User: The target is a DNA-binding helix-turn-helix protein from Megasphaera.

Target sequence: MPKVNLEFIKKRRKELHITQAEMATALGLSSSSGYNHYENGNRRFTANIMPMMAKILKCSIENLYT

Starting antibody Fv: VH: QVQLQQPGAELVKPGASVKLSCKASGYTFTDYFMHWVKQRPGRGLEWIGRIAPDDGGAAYNEKFKSKATLQVDKPSSTAYMQLSSLTSEDSAVYYCARTDGRDPTRLDYWGQGTTLTVSS VL: QAVVTQESALTTSPGETVTLTCRSSTGAVTTGNAANWVQEKPDHLFTGLIGGTSNRIPGVPARFSGSLIGDKAALTITGGQTEDEAIYFCALFQVPRWVFGGGTKLTVL

Folding the sequences together gives this model.
Amino acid sequence: MPKVNLEFIKKRRKELHITQAEMATALGLSSSSGYNHYENGNRRFTANIMPMMAKILKCSIENLYT
Amino acid sequence: QVQLQQPGAELVKPGASVKLSCKASGYTFTDYFMHWVKQRPGRGLEWIGRIAPDDGGAAYNEKFKSKATLQVDKPSSTAYMQLSSLTSEDSAVYYCARTDGRDPTRLDYWGQGTTLTVSS
Amino acid sequence: QAVVTQESALTTSPGETVTLTCRSSTGAVTTGNAANWVQEKPDHLFTGLIGGTSNRIPGVPARFSGSLIGDKAALTITGGQTEDEAIYFCALFQVPRWVFGGGTKLTVL
């Protein structure tokens, strides 16, 4: 089963100059700290937000996985 | 009493550069993003970019990447936007506006705008 | 890039309720677009009213409310007043940028 590639997500977000708070807003999350938990591996990204993640990060859904 | 203070007008010649200022007061400057917005009659409002004052990280509308440079001066709580290679297309009113850096969902306070006139 | 569309003009009367809408060319407006409503009065006076879809900015009168209605963001003015005559812009967040609508001229007669 492929795993979410957290290293890619963090690097790509920074390349696009998007803050964690802005990610949280765009994803409909309640706070930037909520997003931080996903990006640091403390909480698993849910399948329902991955299409929007790919759109925001301007990449394919496949890029989000190892 | 949040205030974003901008000069009322700037008159510049084509081909020059100008640096527009937005002086913030009444809040912790480094907690808020500063946004810049262009208004021309009949063209509506265009977002130019925003800068995070704590680390200077800026994001730009692609249309303005080669035109605008955003900067901050933390000691004076002042945001700057430099516009280069000015043409008549740059004549507009330019506003600064802020969002909370931790919850950037509201453009809550706006400056009164600087009217830039590019004229020979 | 998305196009954000608003009614070009609306007319209302004092005491009436009016709703302004804001549509995105890329699909339904969601809470992730953090819809903002900004009022422009003469002499380029911009005042934020609503952000984050429905969150009233402190000091804004309670007659202004924001919501999502169907696929659009909406600004509702309940019991409009003559001083509400203005141009109203919506802005939608499309991370990391903001996209403004063309503005709605509200006339109060």

Advisor: All structures and binding outcomes here come from computation, not measurement.

User: Up, down, or flat: predicted binding after HC R102S, numbering sequentially along each chain?

Advisor: Down, by a lot. HC R102, in CDR-H3, only grazes target A21 and S32, yet with serine there the antibody cannot be placed reliably. Such light contacts do not explain the loss. Arginine's length or positive charge may help hold the loop in shape.

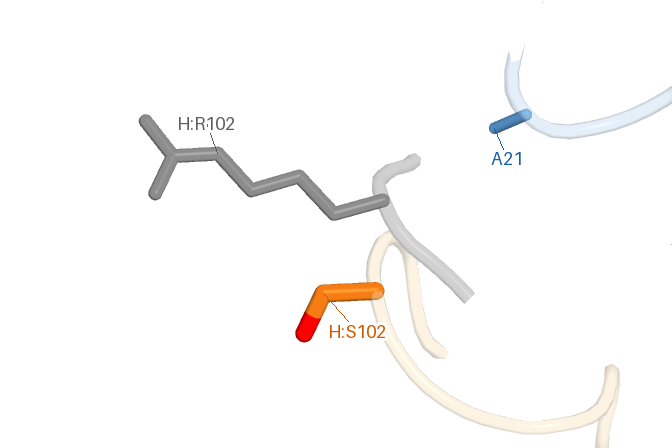
HC R102S near target A21, overlaid on the earlier pose, with the old side chain gray, the new one orange and the target blue. Each close-up shows one of several predicted models, with close polar atoms joined by dashes; the discussion ignores those that don't recur across predictions.

User: Is modelled binding worse or better with LC A34V/P96D?

Advisor: Much worse. LC A34, in CDR-L1, brushes target T25, while LC P96, in CDR-L3, rests against target I18. The variant has no dependable binding geometry. Aspartate would put a charge beside a hydrophobic side chain and remove proline's backbone constraint, though the bulkier valine could also be responsible.

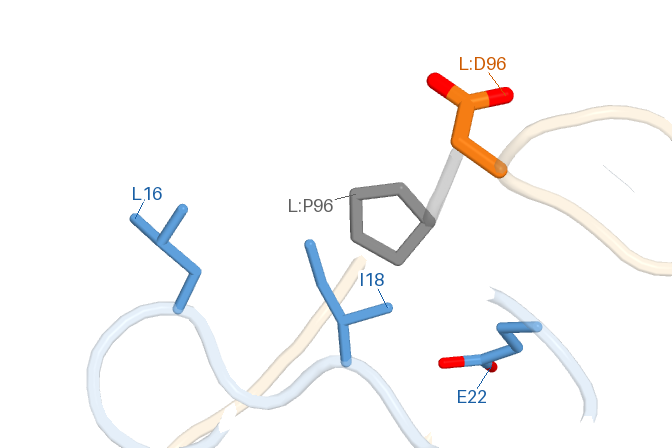
LC P96D with target L16, I18 and E22.

User: Comment on whether HC F33R/P104F is expected to favour or disfavour binding.

Advisor: It strongly disfavours predicted binding. HC F33, in CDR-H1, lies against target T19 and E22, and HC P104, in CDR-H3, against target A21 and E22. After the changes, the antibody's position is uncertain. Arginine might seem a good partner for glutamate, but it gives up a flat packing surface, and phenylalanine may not fit where the compact proline sits. Their effects cannot be separated.

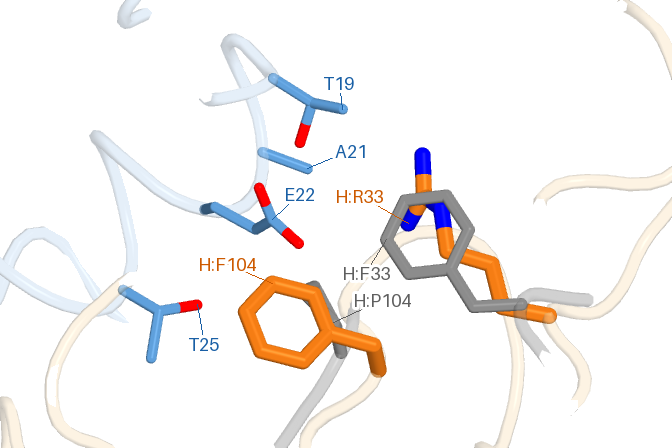
HC F33R and P104F with target T19, A21, E22 and T25.

User: What's the predicted verdict on HC D103T with LC Q94E?

Advisor: Favourable: computed binding improves, and this becomes the best design so far. HC D103, in CDR-H3, has no consistent target contact, whereas threonine lightly touches target S30. LC 94, in CDR-L3, makes no lasting contact as glutamine or glutamate. A small, neutral side chain may suit the spot near target S30, but either change could supply the gain. Both carry forward.

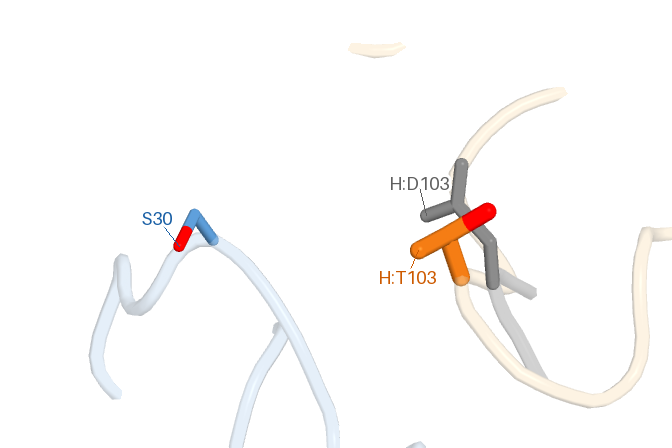
HC D103T beside target S30.

User: Does predicted binding go up, down, or stay flat after HC R102D/P104Y?

Advisor: Sharply down from the best design so far. No trustworthy arrangement replaces HC R102's slight contact with target A21 and S32 and HC P104's packing against target A21 and E22. The loop both reverses a charge and trades a rigid ring for a large aromatic group. Losing the arginine is already costly alone, so tyrosine's share is unclear.

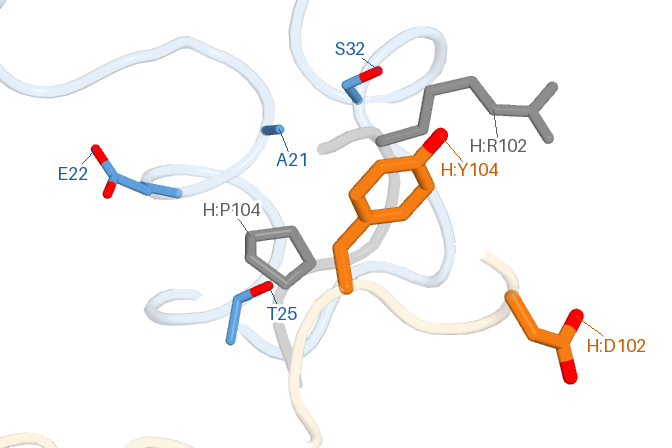
HC R102D and P104Y overlaid on the earlier pose, with target A21, E22, T25 and S32.

User: Is binding predicted to be worse or better with LC G32R/A34L?

Advisor: Far worse. Both are small CDR-L1 residues: LC G32 skims target T25 and A26, and LC A34 skims target T25. With the larger pair, the model finds no convincing fit. Crowding against this target helix is plausible, though it cannot be pinned on either change.

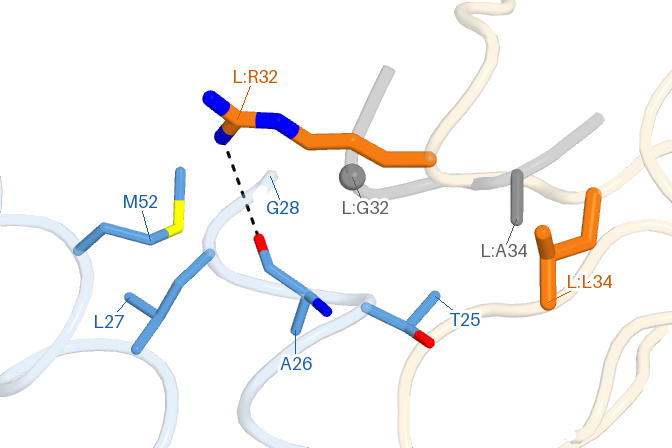
LC G32R and A34L with target T25, A26, L27, G28 and M52.

User: Comment on whether HC P104Y with LC A34G favours or disfavours modelled binding.

Advisor: It disfavours it heavily in the model. HC P104 normally nestles against target A21 and E22, with LC A34 just reaching target T25, but the variant's placement is unresolved. Every aromatic replacement of HC P104 so far accompanies a large loss, suggesting that the proline's shape matters, although none comes alone. Glycine also removes a methyl group and may loosen CDR-L1.

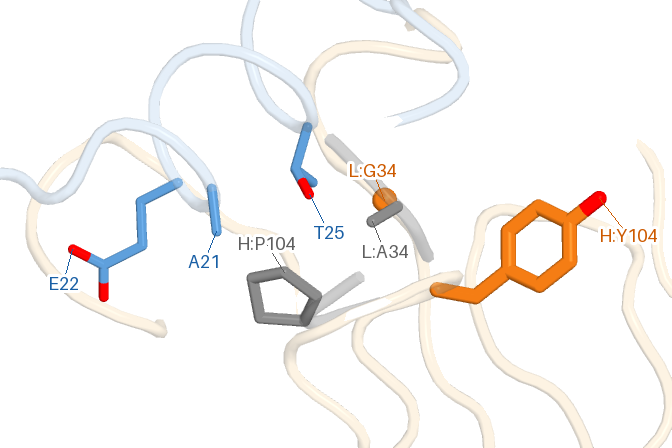
HC P104Y and LC A34G overlaid on the earlier pose, with target A21, E22 and T25.

User: What's the computed verdict on LC T31L/F93P?

Advisor: Unfavourable, with much weaker predicted binding. LC T31, in CDR-L1, is in glancing contact with target T25 and G28, while LC F93, in CDR-L3, presses against target E22 and T25. No reliable complex emerges for the variant. Proline removes a broad aromatic surface and restricts the backbone, making it the likelier cause, but leucine may contribute.

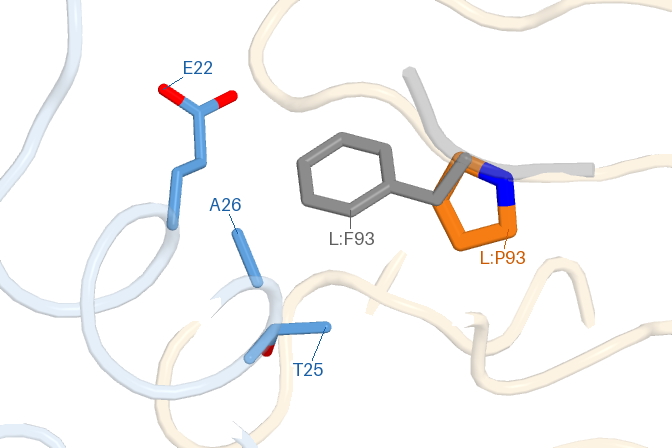
LC F93P overlaid on the earlier pose, with target E22, T25 and A26.

User: Up, down, or flat: expected binding after HC A58H?

Advisor: Up, so this is now the best design so far. HC 58, in CDR-H2, only just touches target H17, in a loop, as either alanine or histidine. The gain belongs to this single change, but the contacts do not explain it. The interface edge may simply have room for a larger, polar side chain. HC A58H is kept.

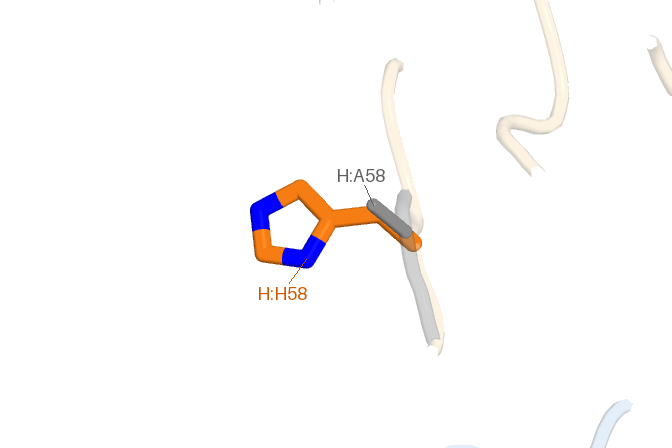
HC A58H, with no target residue close enough to be drawn.

User: Is computed binding worse or better with HC R102E and LC G32T?

Advisor: Considerably worse. HC R102 sits lightly against target A21 and S32, and LC G32 against target T25, A26 and G28. The variant settles into no clear position. Glutamate removes the arginine and reverses its charge, while threonine adds a branched side chain where space may be short. Either could be harmful.

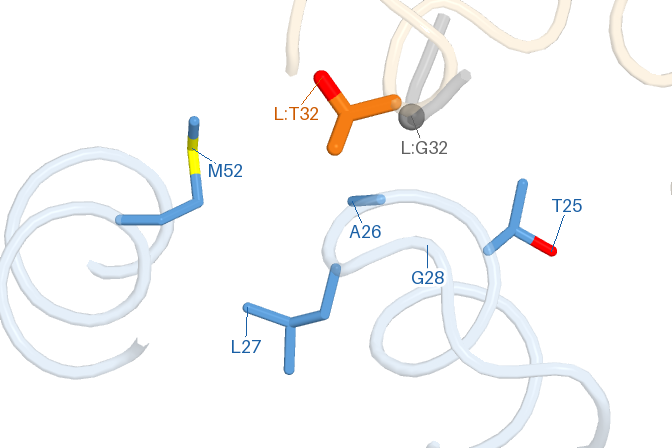
LC G32T overlaid on the earlier pose, with target T25, A26, L27, G28 and M52.

User: Comment on whether HC R50T with LC V95R should favour or disfavour predicted binding.

Advisor: It markedly disfavours predicted binding. HC R50, in CDR-H2, forms a salt bridge with target E22 and a hydrogen bond to the backbone of target H17. LC V95, in CDR-L3, fits among target I18, E22, A26 and I56. The variant cannot be positioned with any certainty. Threonine lacks the charge and reach for that polar anchor, and arginine seems ill suited to valine's largely hydrophobic niche, though neither change is isolated.

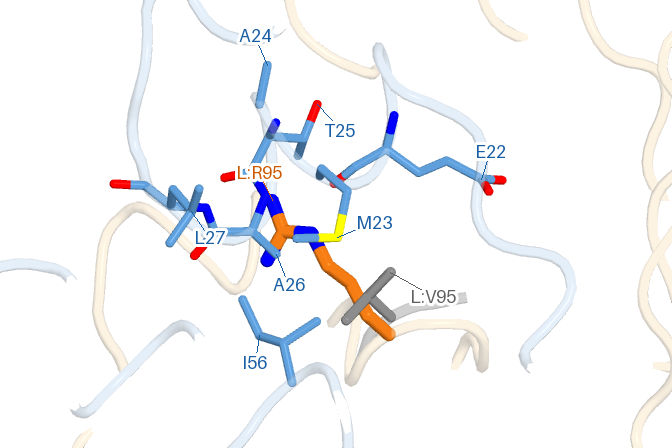
LC V95R overlaid on the earlier pose, with target residues including E22, T25, A26 and I56.

User: What's the modelled verdict on HC R102D alone?

Advisor: Unfavourable: predicted binding is far weaker. The arginine's faint contacts with target A21 and S32 give way to an ill-defined complex, so this change is damaging even without HC P104Y. Neutral serine is also costly, which points to losing arginine more than to gaining a negative charge. The contacts leave its role unexplained.

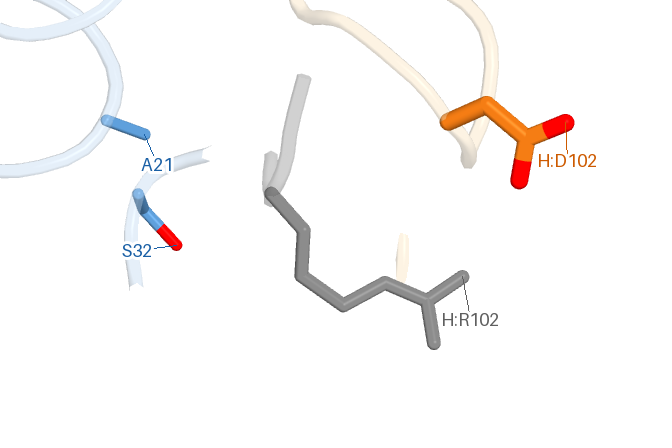
HC R102D overlaid on the earlier pose, with target A21 and S32.

User: Up, down, or flat: modelled binding after LC G32K/P96K?

Advisor: Steeply down. LC G32 lies just within reach of target T25, A26 and G28, and LC P96 leans on target I18. With both lysines, no credible docking remains. Long, charged side chains may fit poorly in both places. Variants with either charge at LC 96 fare badly, as do those adding a side chain at LC 32, but always alongside another change.

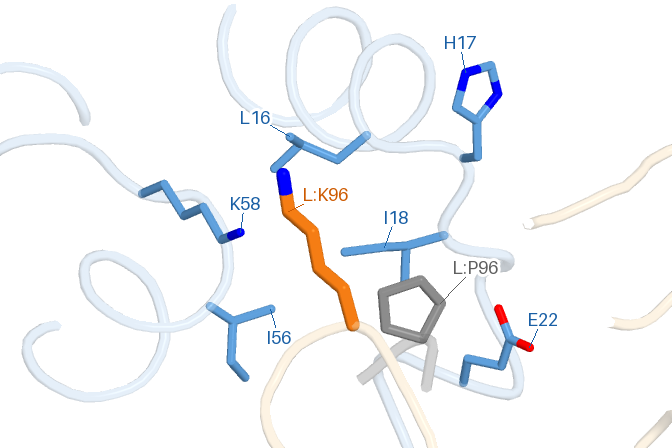
LC P96K overlaid on the earlier pose, with target L16, H17, I18, E22, I56 and K58.

User: Is expected binding worse or better with HC G101S and LC R97T?

Advisor: Better, making this the best design so far, with both changes retained. HC 101, in CDR-H3, grazes target A21 before and after, and LC 97, in CDR-L3, has no persistent target contact in either form. The contacts therefore offer no explanation. Serine might stiffen its loop, or dropping a positive charge might suit a target rich in lysine and arginine, but neither change can take the credit alone.

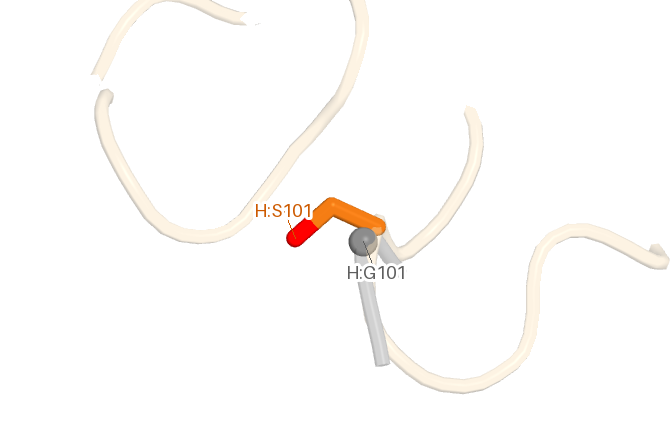
HC G101S, with no target residue near enough to be shown.

User: Comment on whether LC T31N/P96L favours or disfavours computed binding.

Advisor: It strongly disfavours predicted binding. LC 31 brushes target T25 as either residue. LC P96 packs against target H17 and I18, whereas leucine meets target I18, E22 and I56. Meanwhile LC V95 loses target I18, E22 and A26 and picks up target K55, and LC F93 gains target A26.

Leucine appears to displace the valine from its niche. Together with the aspartate and lysine variants, this suggests that LC 96 needs proline's shape and that hydrophobicity is not enough, although LC T31N may contribute.

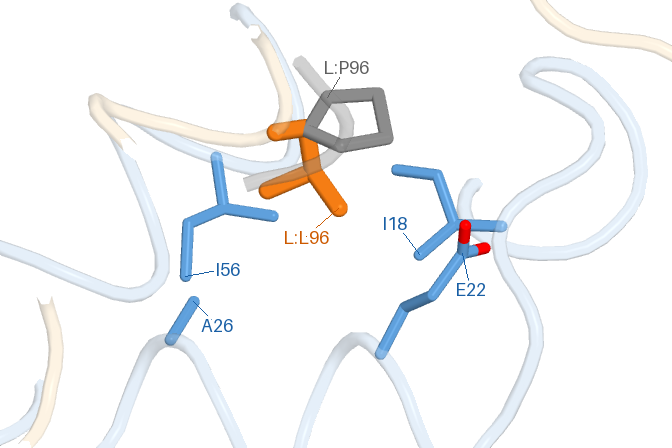
LC P96L with target I18, E22, A26 and I56, with the old binder overlaid on the new pose.

User: Which design is best overall?

Advisor: The one combining HC A58H/G101S/D103T with LC Q94E/R97T. It is predicted to bind far better than the starting antibody, with a confidently modelled interface.

Its sequence is: VH: QVQLQQPGAELVKPGASVKLSCKASGYTFTDYFMHWVKQRPGRGLEWIGRIAPDDGGHAYNEKFKSKATLQVDKPSSTAYMQLSSLTSEDSAVYYCARTDSRTPTRLDYWGQGTTLTVSS VL: QAVVTQESALTTSPGETVTLTCRSSTGAVTTGNAANWVQEKPDHLFTGLIGGTSNRIPGVPARFSGSLIGDKAALTITGGQTEDEAIYFCALFEVPTWVFGGGTKLTVL

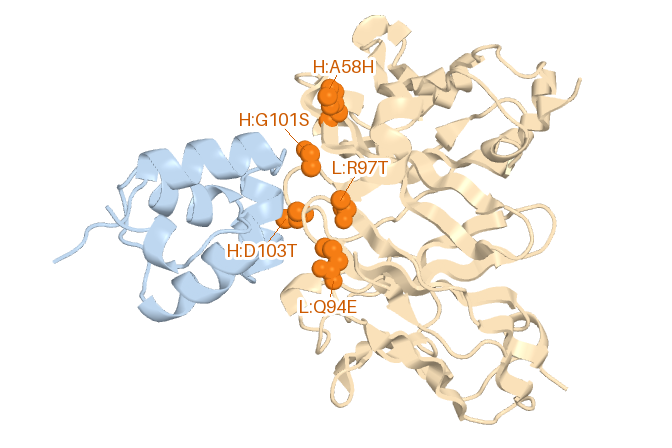
The final complex, with the target pale blue, the binder pale orange and side chains that differ from the start as orange spheres.

User: What does this target want from a binder?

Advisor: The predictions favour preserving the fit around target E22, its helix and the preceding H17–T19 loop. HC R50 supplies a long, positive side chain that bridges to target E22 and hydrogen-bonds to the target H17 backbone. Aromatic HC F33 and LC F93 flank that glutamate, and compact, hydrophobic LC V95 sits among target I18, A26 and I56. Prolines suit HC 104, against target A21 and E22, and LC 96, against target H17 and I18, while HC T105 packs against target T25.

They also favour keeping arginine at HC 102 despite its slight contacts, and glycine and alanine at LC 32 and 34. They argue against adding bulk or charge at the closely packed positions, though that evidence comes from paired changes. The predicted gains lie at the margins: histidine at HC 58, and the pairs that bring small polar residues into CDR-H3 while making CDR-L3 more negative.